Mutating a helical minibinder against a tetratricopeptide repeat protein

The starting design was a 64-residue minibinder with two helices, set against a largely helical face of a tetratricopeptide repeat group 5 domain-containing protein from Gammaproteobacteria.

Target sequence: MSERKYDLIQRKKMMESAIQQAIELRKASNYQESRALLTTLLGDENYAAKAHLHIAWSSDNEGKEQEAIKHYTASLEGILSADERFDALFGLASTYRSLGEYQEALSYFEQTINEYPNAVEVQTFYAMCLYNLGRHKEATSLLLELLVSTTNSEAIKAYQLAISLYAKDLDRKW

Starting design: SLSNKLMLLRAKKTIRLIQLYYAIEKTDDEEKKKEYMEQFDETEDEFNEVIKLEEENEEAQRQQ

A model of the two together, with the target as the first chain:
Amino acid sequence: MSERKYDLIQRKKMMESAIQQAIELRKASNYQESRALLTTLLGDENYAAKAHLHIAWSSDNEGKEQEAIKHYTASLEGILSADERFDALFGLASTYRSLGEYQEALSYFEQTINEYPNAVEVQTFYAMCLYNLGRHKEATSLLLELLVSTTNSEAIKAYQLAISLYAKDLDRKW
Amino acid sequence: SLSNKLMLLRAKKTIRLIQLYYAIEKTDDEEKKKEYMEQFDETEDEFNEVIKLEEENEEAQRQQ
Repeated sequence: MSERKYDLIQRKKMMESAIQQAIELRKASNYQESRALLTTLLGDENYAAKAHLHIAWSSDNEGKEQEAIKHYTASLEGILSADERFDALFGLASTYRSLGEYQEALSYFEQTINEYPNAVEVQTFYAMCLYNLGRHKEATSLLLELLVSTTNSEAIKAYQLAISLYAKDLDRKW
Repeated sequence: SLSNKLMLLRAKKTIRLIQLYYAIEKTDDEEKKKEYMEQFDETEDEFNEVIKLEEENEEAQRQQ
């Protein structure tokens, strides 16, 4: 038996192979098998958070939102890359919103926007969450500002200053 | 499908390899550790055989 099979390089290869296989299993709709494989990684401090994130995705894809929330939350407690942290925060917020837990969802959308301000797509889901909470004026104001800041329409851009002015207080009488 | 069955089998062997890796790490009994190492090598051979079958199956499907 070669000692190289039990060194850090072999450990890393096995963990990364397991993650890649779990992705393939999820894409093939083998959700339980994907999670079973990922569960073997939860004892490794360098891979546990990443494994939790992938378990959460598998659970979400299968429609098990409460299980997904537990695993998104666990992933955020460990070691994630910046891209993985974004996926965990955005996924957690989106899953809370799917369950109708709008205040929890709103908090995580706000955290996602604060940490990843250039991810403008999150703003659209944040606005929908505001709508779900009955904060319709805020949702409309945010979407108007997002529209003028991201549009390629010259016709809309021509009204950019006016739209932005009205978006600050839609109830204001002029 | 055969592709899906081979994927599941590869995953099963990977689970076993990881479990054996942890067992080798945890055991203080040198005879037990040797047994786990032998099982690891056998499982690794089986894993590689599954990979070969997956490659052969993919090639056959490309030619259909």

The binder's first helix made most of the contacts, running from N4 and L8 beside the target's N30, through T14, I15 and I18 in the middle, to E25 at the target's R11. The second helix lay against the target's N-terminal stretch. All structures here were modelled, and every effect on binding is a computational judgment of the interface rather than a measurement.

The first mutant, L8→P, was predicted to fall far short of the starting design. The leucine had packed against the target's N30 and E33, whereas proline kept no stable contact, and the binder's N4 lost its hydrogen bond to the target's N30. Proline lacks a backbone amide hydrogen and probably disturbed this end of the first helix.

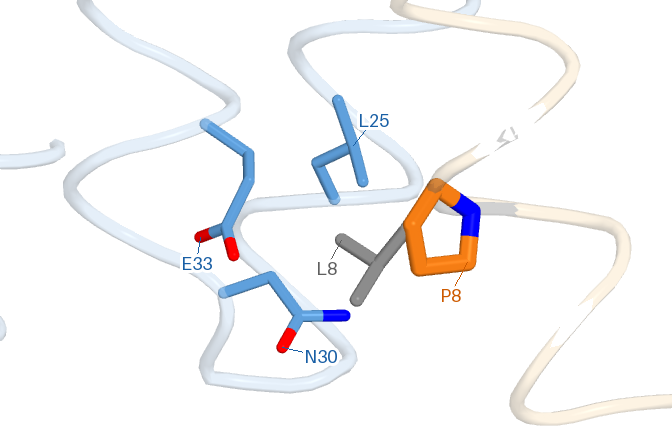
L8→P beside the target's L25, N30 and E33, with the old side chain gray, the new one orange and target residues blue. These views use one predicted model apiece and draw its polar contacts as dashes; the text goes by what most predictions agree on, which may be fewer bonds.

With F47→Y, in the second helix, predicted binding stayed about level. The phenylalanine only grazed the target's Q21, and tyrosine grazed both that residue and S17, so the added hydroxyl found no firm partner.

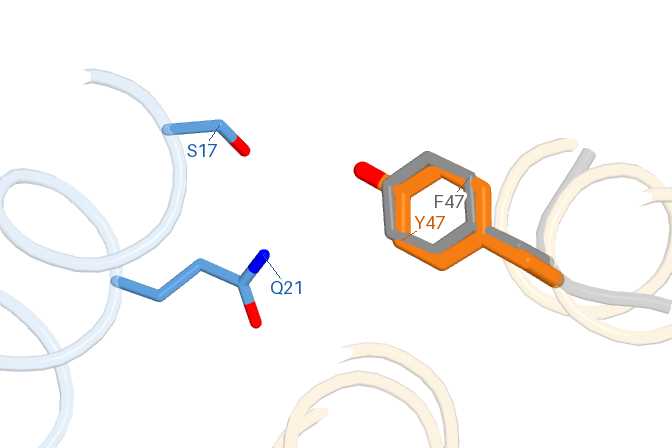
F47→Y with the target's S17 and Q21.

In silico, I24→F looked like a wash. This first-helix position traded packing on the target's Y6 for a glancing touch on its D7. The binder's M37 picked up the target's E3, while the binder's E44 lost a salt bridge to the target's K5, all to little net effect.

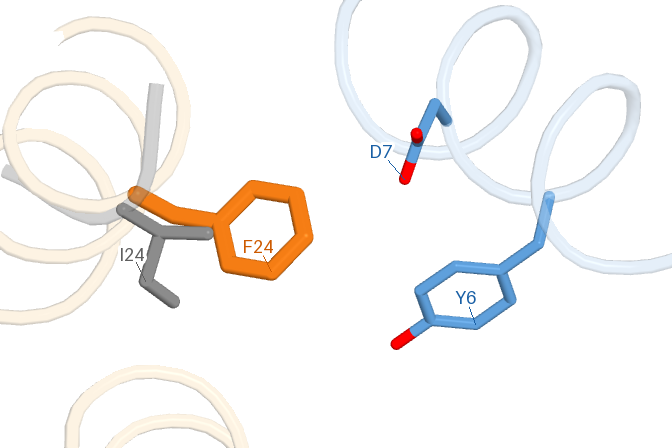
I24→F with the target's Y6 and D7.

The I15→L mutant was predicted to perform like the starting design. Leucine covered the same target residues, A36, L37 and T40, and the binder's A11 gained packing on the target's L25. This mostly nonpolar patch seemed to accept either isomer.

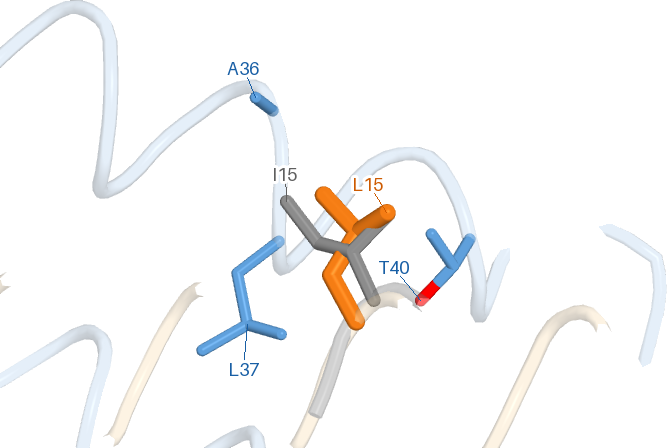
I15→L with the target's A36, L37 and T40.

After Y21→F, F40→M and E44→D together, the target was expected to be bound about as well as before. Position 21 still packed on the target's R11 and M14, and position 40 on its M14, but both let go of its Y6, as did the binder's I24 and M37. The shorter aspartate lost the salt bridge to the target's K5, and so did the binder's D41. Shedding all this at no clear cost suggested that the target's N-terminal stretch contributed little.

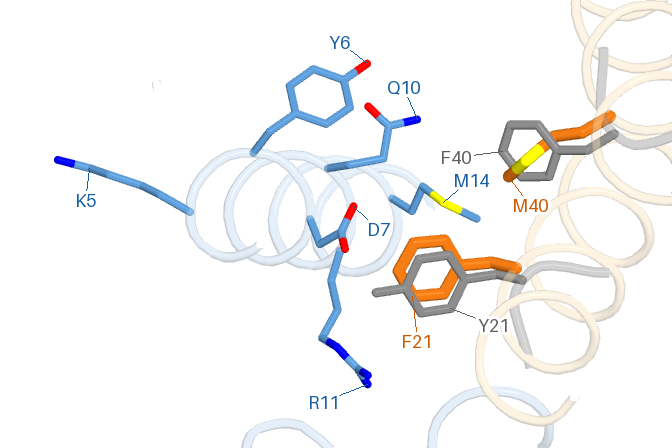
Y21→F and F40→M with target residues including K5, Y6, R11 and M14.

E38→K, in the second helix, made no real difference to the prediction. Either side chain merely brushed the target's M1, so the reversed charge had little to act on.

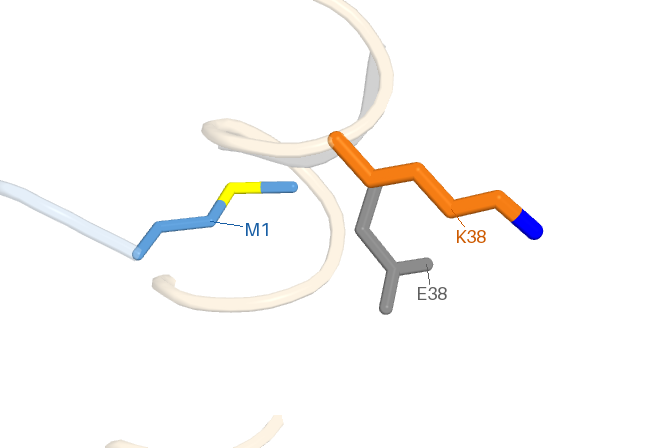
E38→K with the target's M1.

F47→M was computed to match the starting design. Methionine gave up the ring's faint contact with the target's Q21, which apparently had been worth little.

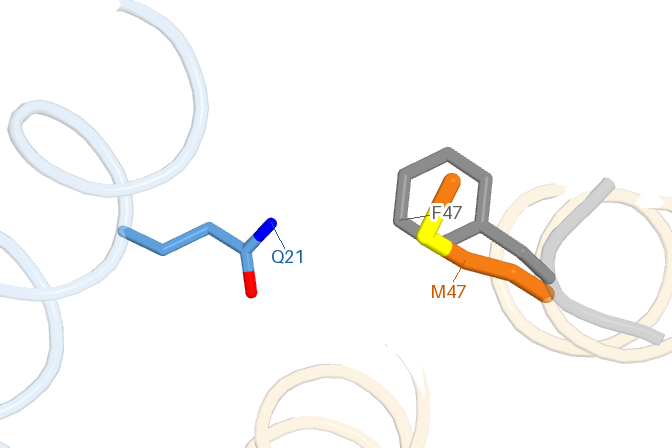
F47→M with the target's Q21.

Following L8→R, predicted binding was about unchanged. Arginine kept the leucine's packing on the target's N30 and E33, adding a hydrogen bond to the former and a salt bridge to the latter. Such exposed polar contacts may only repay the cost of displacing water.

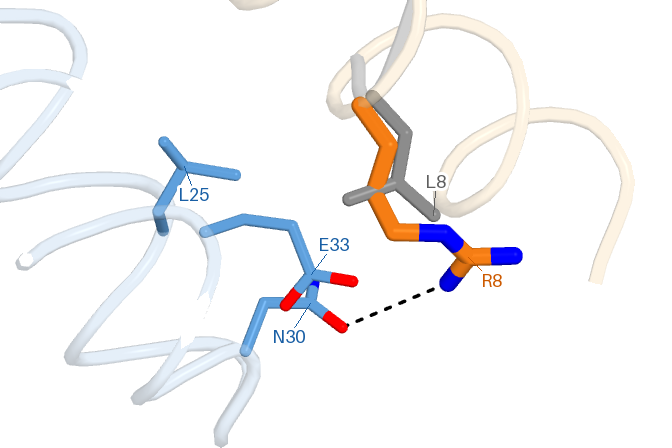
L8→R with the target's L25, N30 and E33.

L8→E looked like a downgrade in the model. Glutamate still packed on the target's E33, but brought like charges together and no longer packed on its N30, and the binder's N4 again lost its hydrogen bond. Since leucine and arginine were both accepted here, repulsion was the likely trouble.

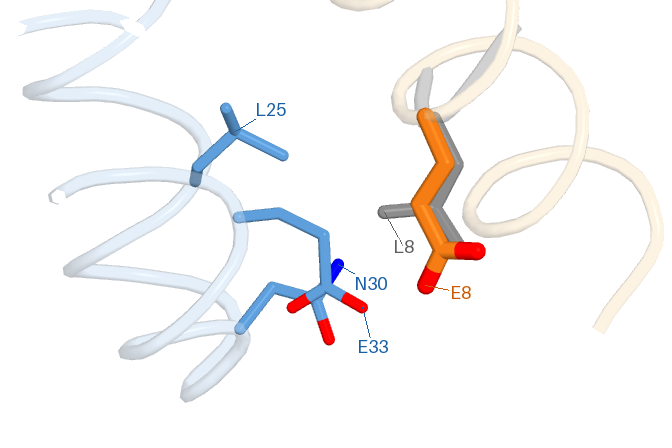
L8→E with the target's L25, N30 and E33.

The combination of R10→Y, Y21→W and M37→F was predicted to do about as well as the starting design. Tyrosine 10 lost the arginine's salt bridge to the target's E24 and only skimmed its Q21. Tryptophan 21 added the target's D7 and Q10 to the old contacts, and phenylalanine 37 exchanged the target's M1 for S2 and R4 while keeping Y6. The binder's D41 switched from the target's K5 to R4, and the binder's E44 also left K5. Gains and losses may have cancelled.

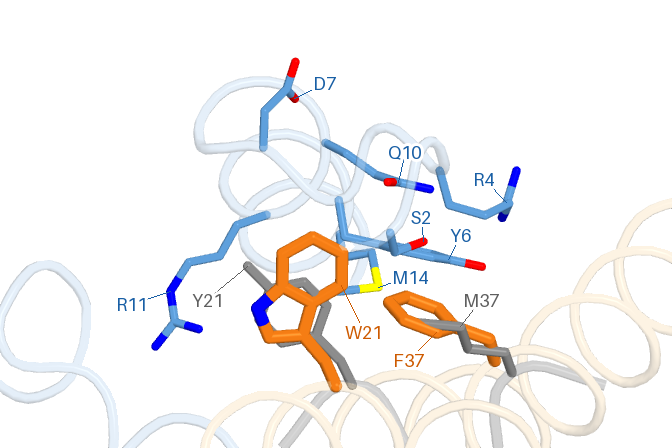
Y21→W and M37→F with target residues including R4, Y6, R11 and M14.

With M37→I alone, the expected binding held steady. Isoleucine stayed on the target's Y6 and released its M1, another sign that this edge was undemanding.

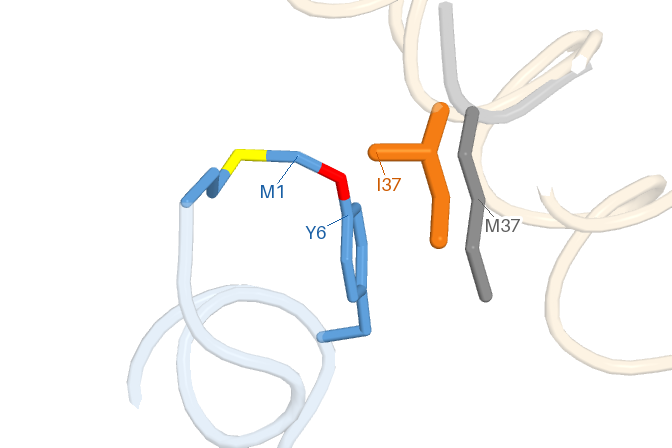
M37→I with the target's M1 and Y6.

Y21→M came out of the calculation as an upgrade and became the best design so far. The tyrosine had packed on the target's Y6, R11 and M14, and methionine kept R11 and M14. No new contact explained the gain. A flexible, nonpolar chain may fit there more comfortably than a ring, although phenylalanine and tryptophan had been tried only alongside other mutations.

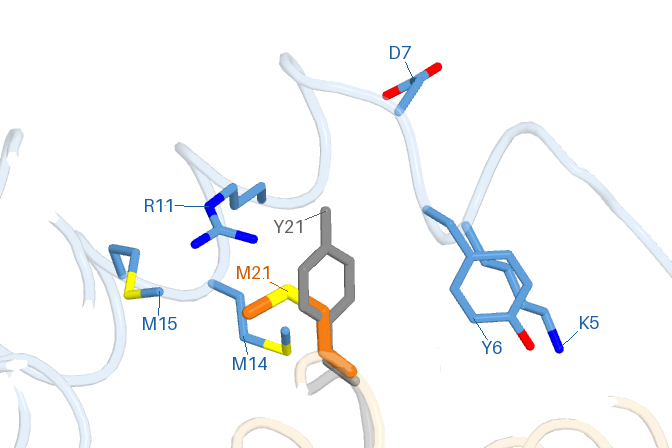
Y21→M with target residues including Y6, R11 and M14.

Built on that design, Y22→Q was predicted to underperform it. Glutamine preserved this first-helix residue's hydrogen bond to the backbone of the target's T40 but lost the packing on its M15. The ring's cover of that methionine was probably what mattered.

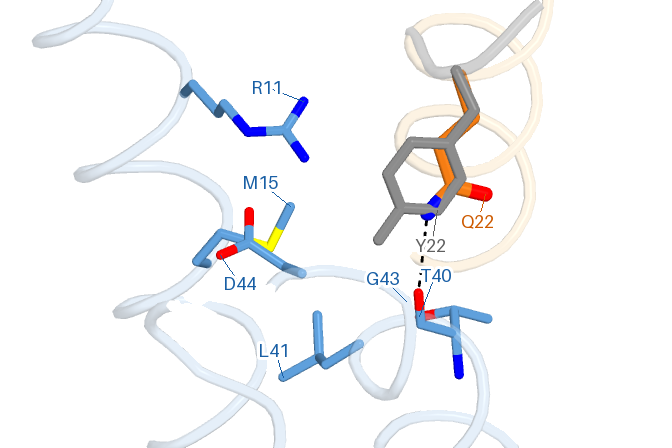
Y22→Q with target residues including M15 and T40.

After M7→L, the target was expected to be held as well as by the best design so far. Leucine stayed on the target's L25 and swapped its A28 for E24, so a different nonpolar side chain seemed to serve. A new salt bridge from the binder's K33 to the target's E3 brought no evident benefit.

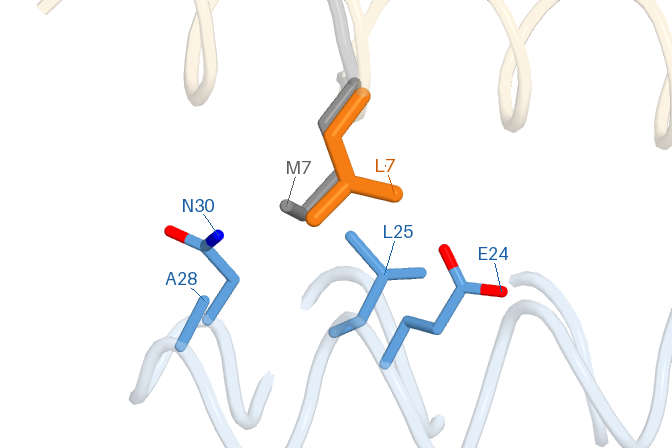
M7→L with the target's E24, L25, A28 and N30.

K33→R appeared neutral in silico. This second-helix position kept its positive charge, and neither side chain had a lasting contact with the target.

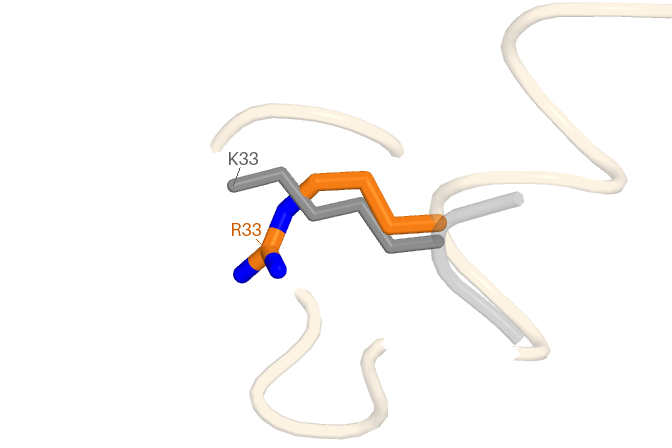
K33→R, with no target residue near enough to be drawn.

R10→W was predicted to do worse than the best design so far. Tryptophan kept the packing on the target's Q21 but could not replace the salt bridge to its E24. The lost charge or the added bulk might have been responsible, though tyrosine had been tolerated here in a combined mutant.

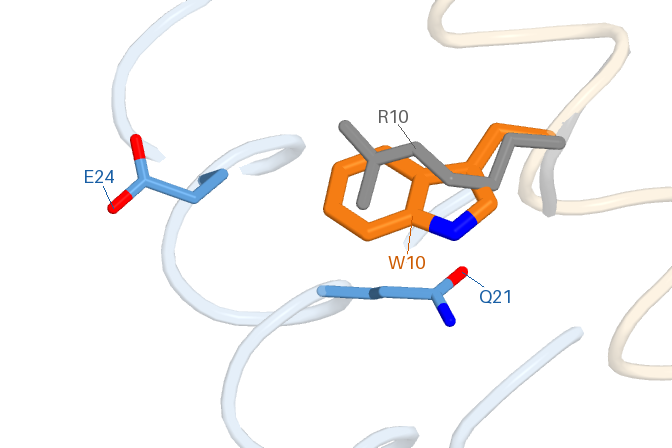
R10→W with the target's Q21 and E24.

Following I24→V, modelled binding matched that of the best design so far. The smaller valine no longer reached the target's Y6, and that contact again seemed dispensable.

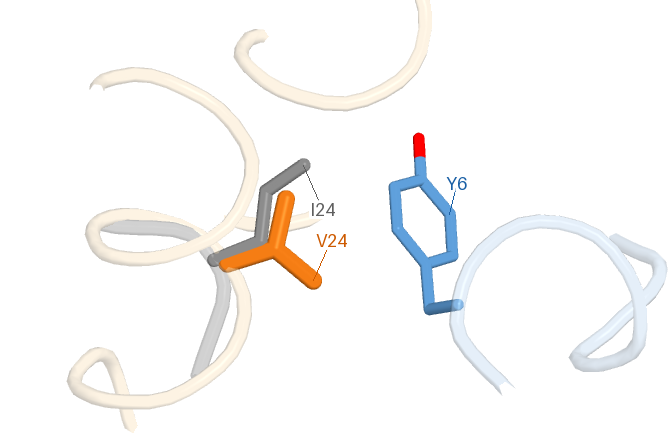
I24→V with the target's Y6.

Together, K33→R, F47→A and E55→K looked like a computed improvement, and all three were carried forward on top of Y21→M. None of these new second-helix side chains held a contact with the target, and alanine dropped the light touch on its Q21. The contacts did not explain the gain. K33→R had been neutral alone, but the other two were never isolated. The binder's R10 even lost its salt bridge to the target's E24, so that bridge alone probably did not account for the earlier tryptophan result.

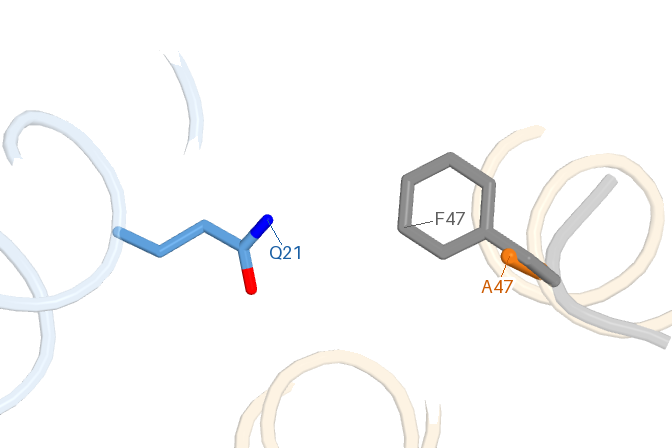
F47→A with the target's Q21.

The mutant carrying M7→Q, E25→R and E44→D was predicted to perform far worse than the best design so far. Glutamine 7 stayed on the target's L25, left its A28, and hydrogen-bonded to its N30 and the backbone of its E24. Arginine 25 replaced a salt bridge to the target's R11 with a close approach of like charges, and aspartate 44 lost a marginal contact with the target's Q10. E44→D had appeared earlier in a neutral mutant, so the charge clash and the polar group on a nonpolar patch were the likelier causes, but they could not be separated.

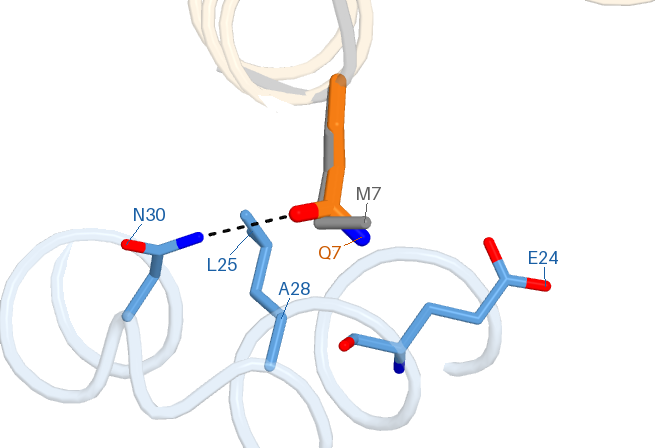
M7→Q with the target's E24, L25, A28 and N30.

The best design overall carried Y21→M, K33→R, F47→A and E55→K. It was predicted to bind far better than the starting design, with a confidently modelled interface.

Final design: SLSNKLMLLRAKKTIRLIQLMYAIEKTDDEEKRKEYMEQFDETEDEANEVIKLEKENEEAQRQQ

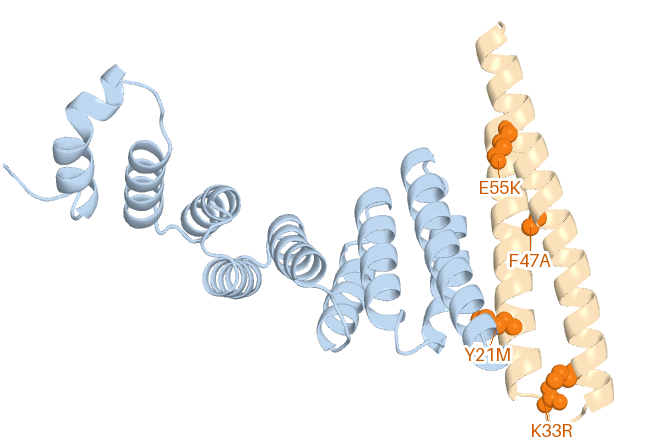
The final complex, with the target pale blue, the binder pale orange and the side chains that differ from the start as orange spheres.

For this target, the predictions favored an interface carried by the binder's first helix. They favored methionine at position 21 against the target's R11 and M14, tyrosine at 22 over its M15, isoleucine or leucine at 15 on its A36, L37 and T40, and methionine or leucine at 7 on its L25. Leucine or arginine suited position 8 beside the target's E33, and arginine at 10 and glutamate at 25 appeared worth keeping. The binder's N4, T14 and I18 kept their contacts in the final design but were never mutated, and F40 on the target's M14 was the second helix's only firm contact there.

The predictions disfavored proline or an acid at binder position 8, tryptophan at 10 and glutamine at 22, and, less certainly, a polar residue at 7 or a positive charge at 25. Contacts with the target's N-terminal stretch, from M1 to Y6, came and went with little predicted consequence.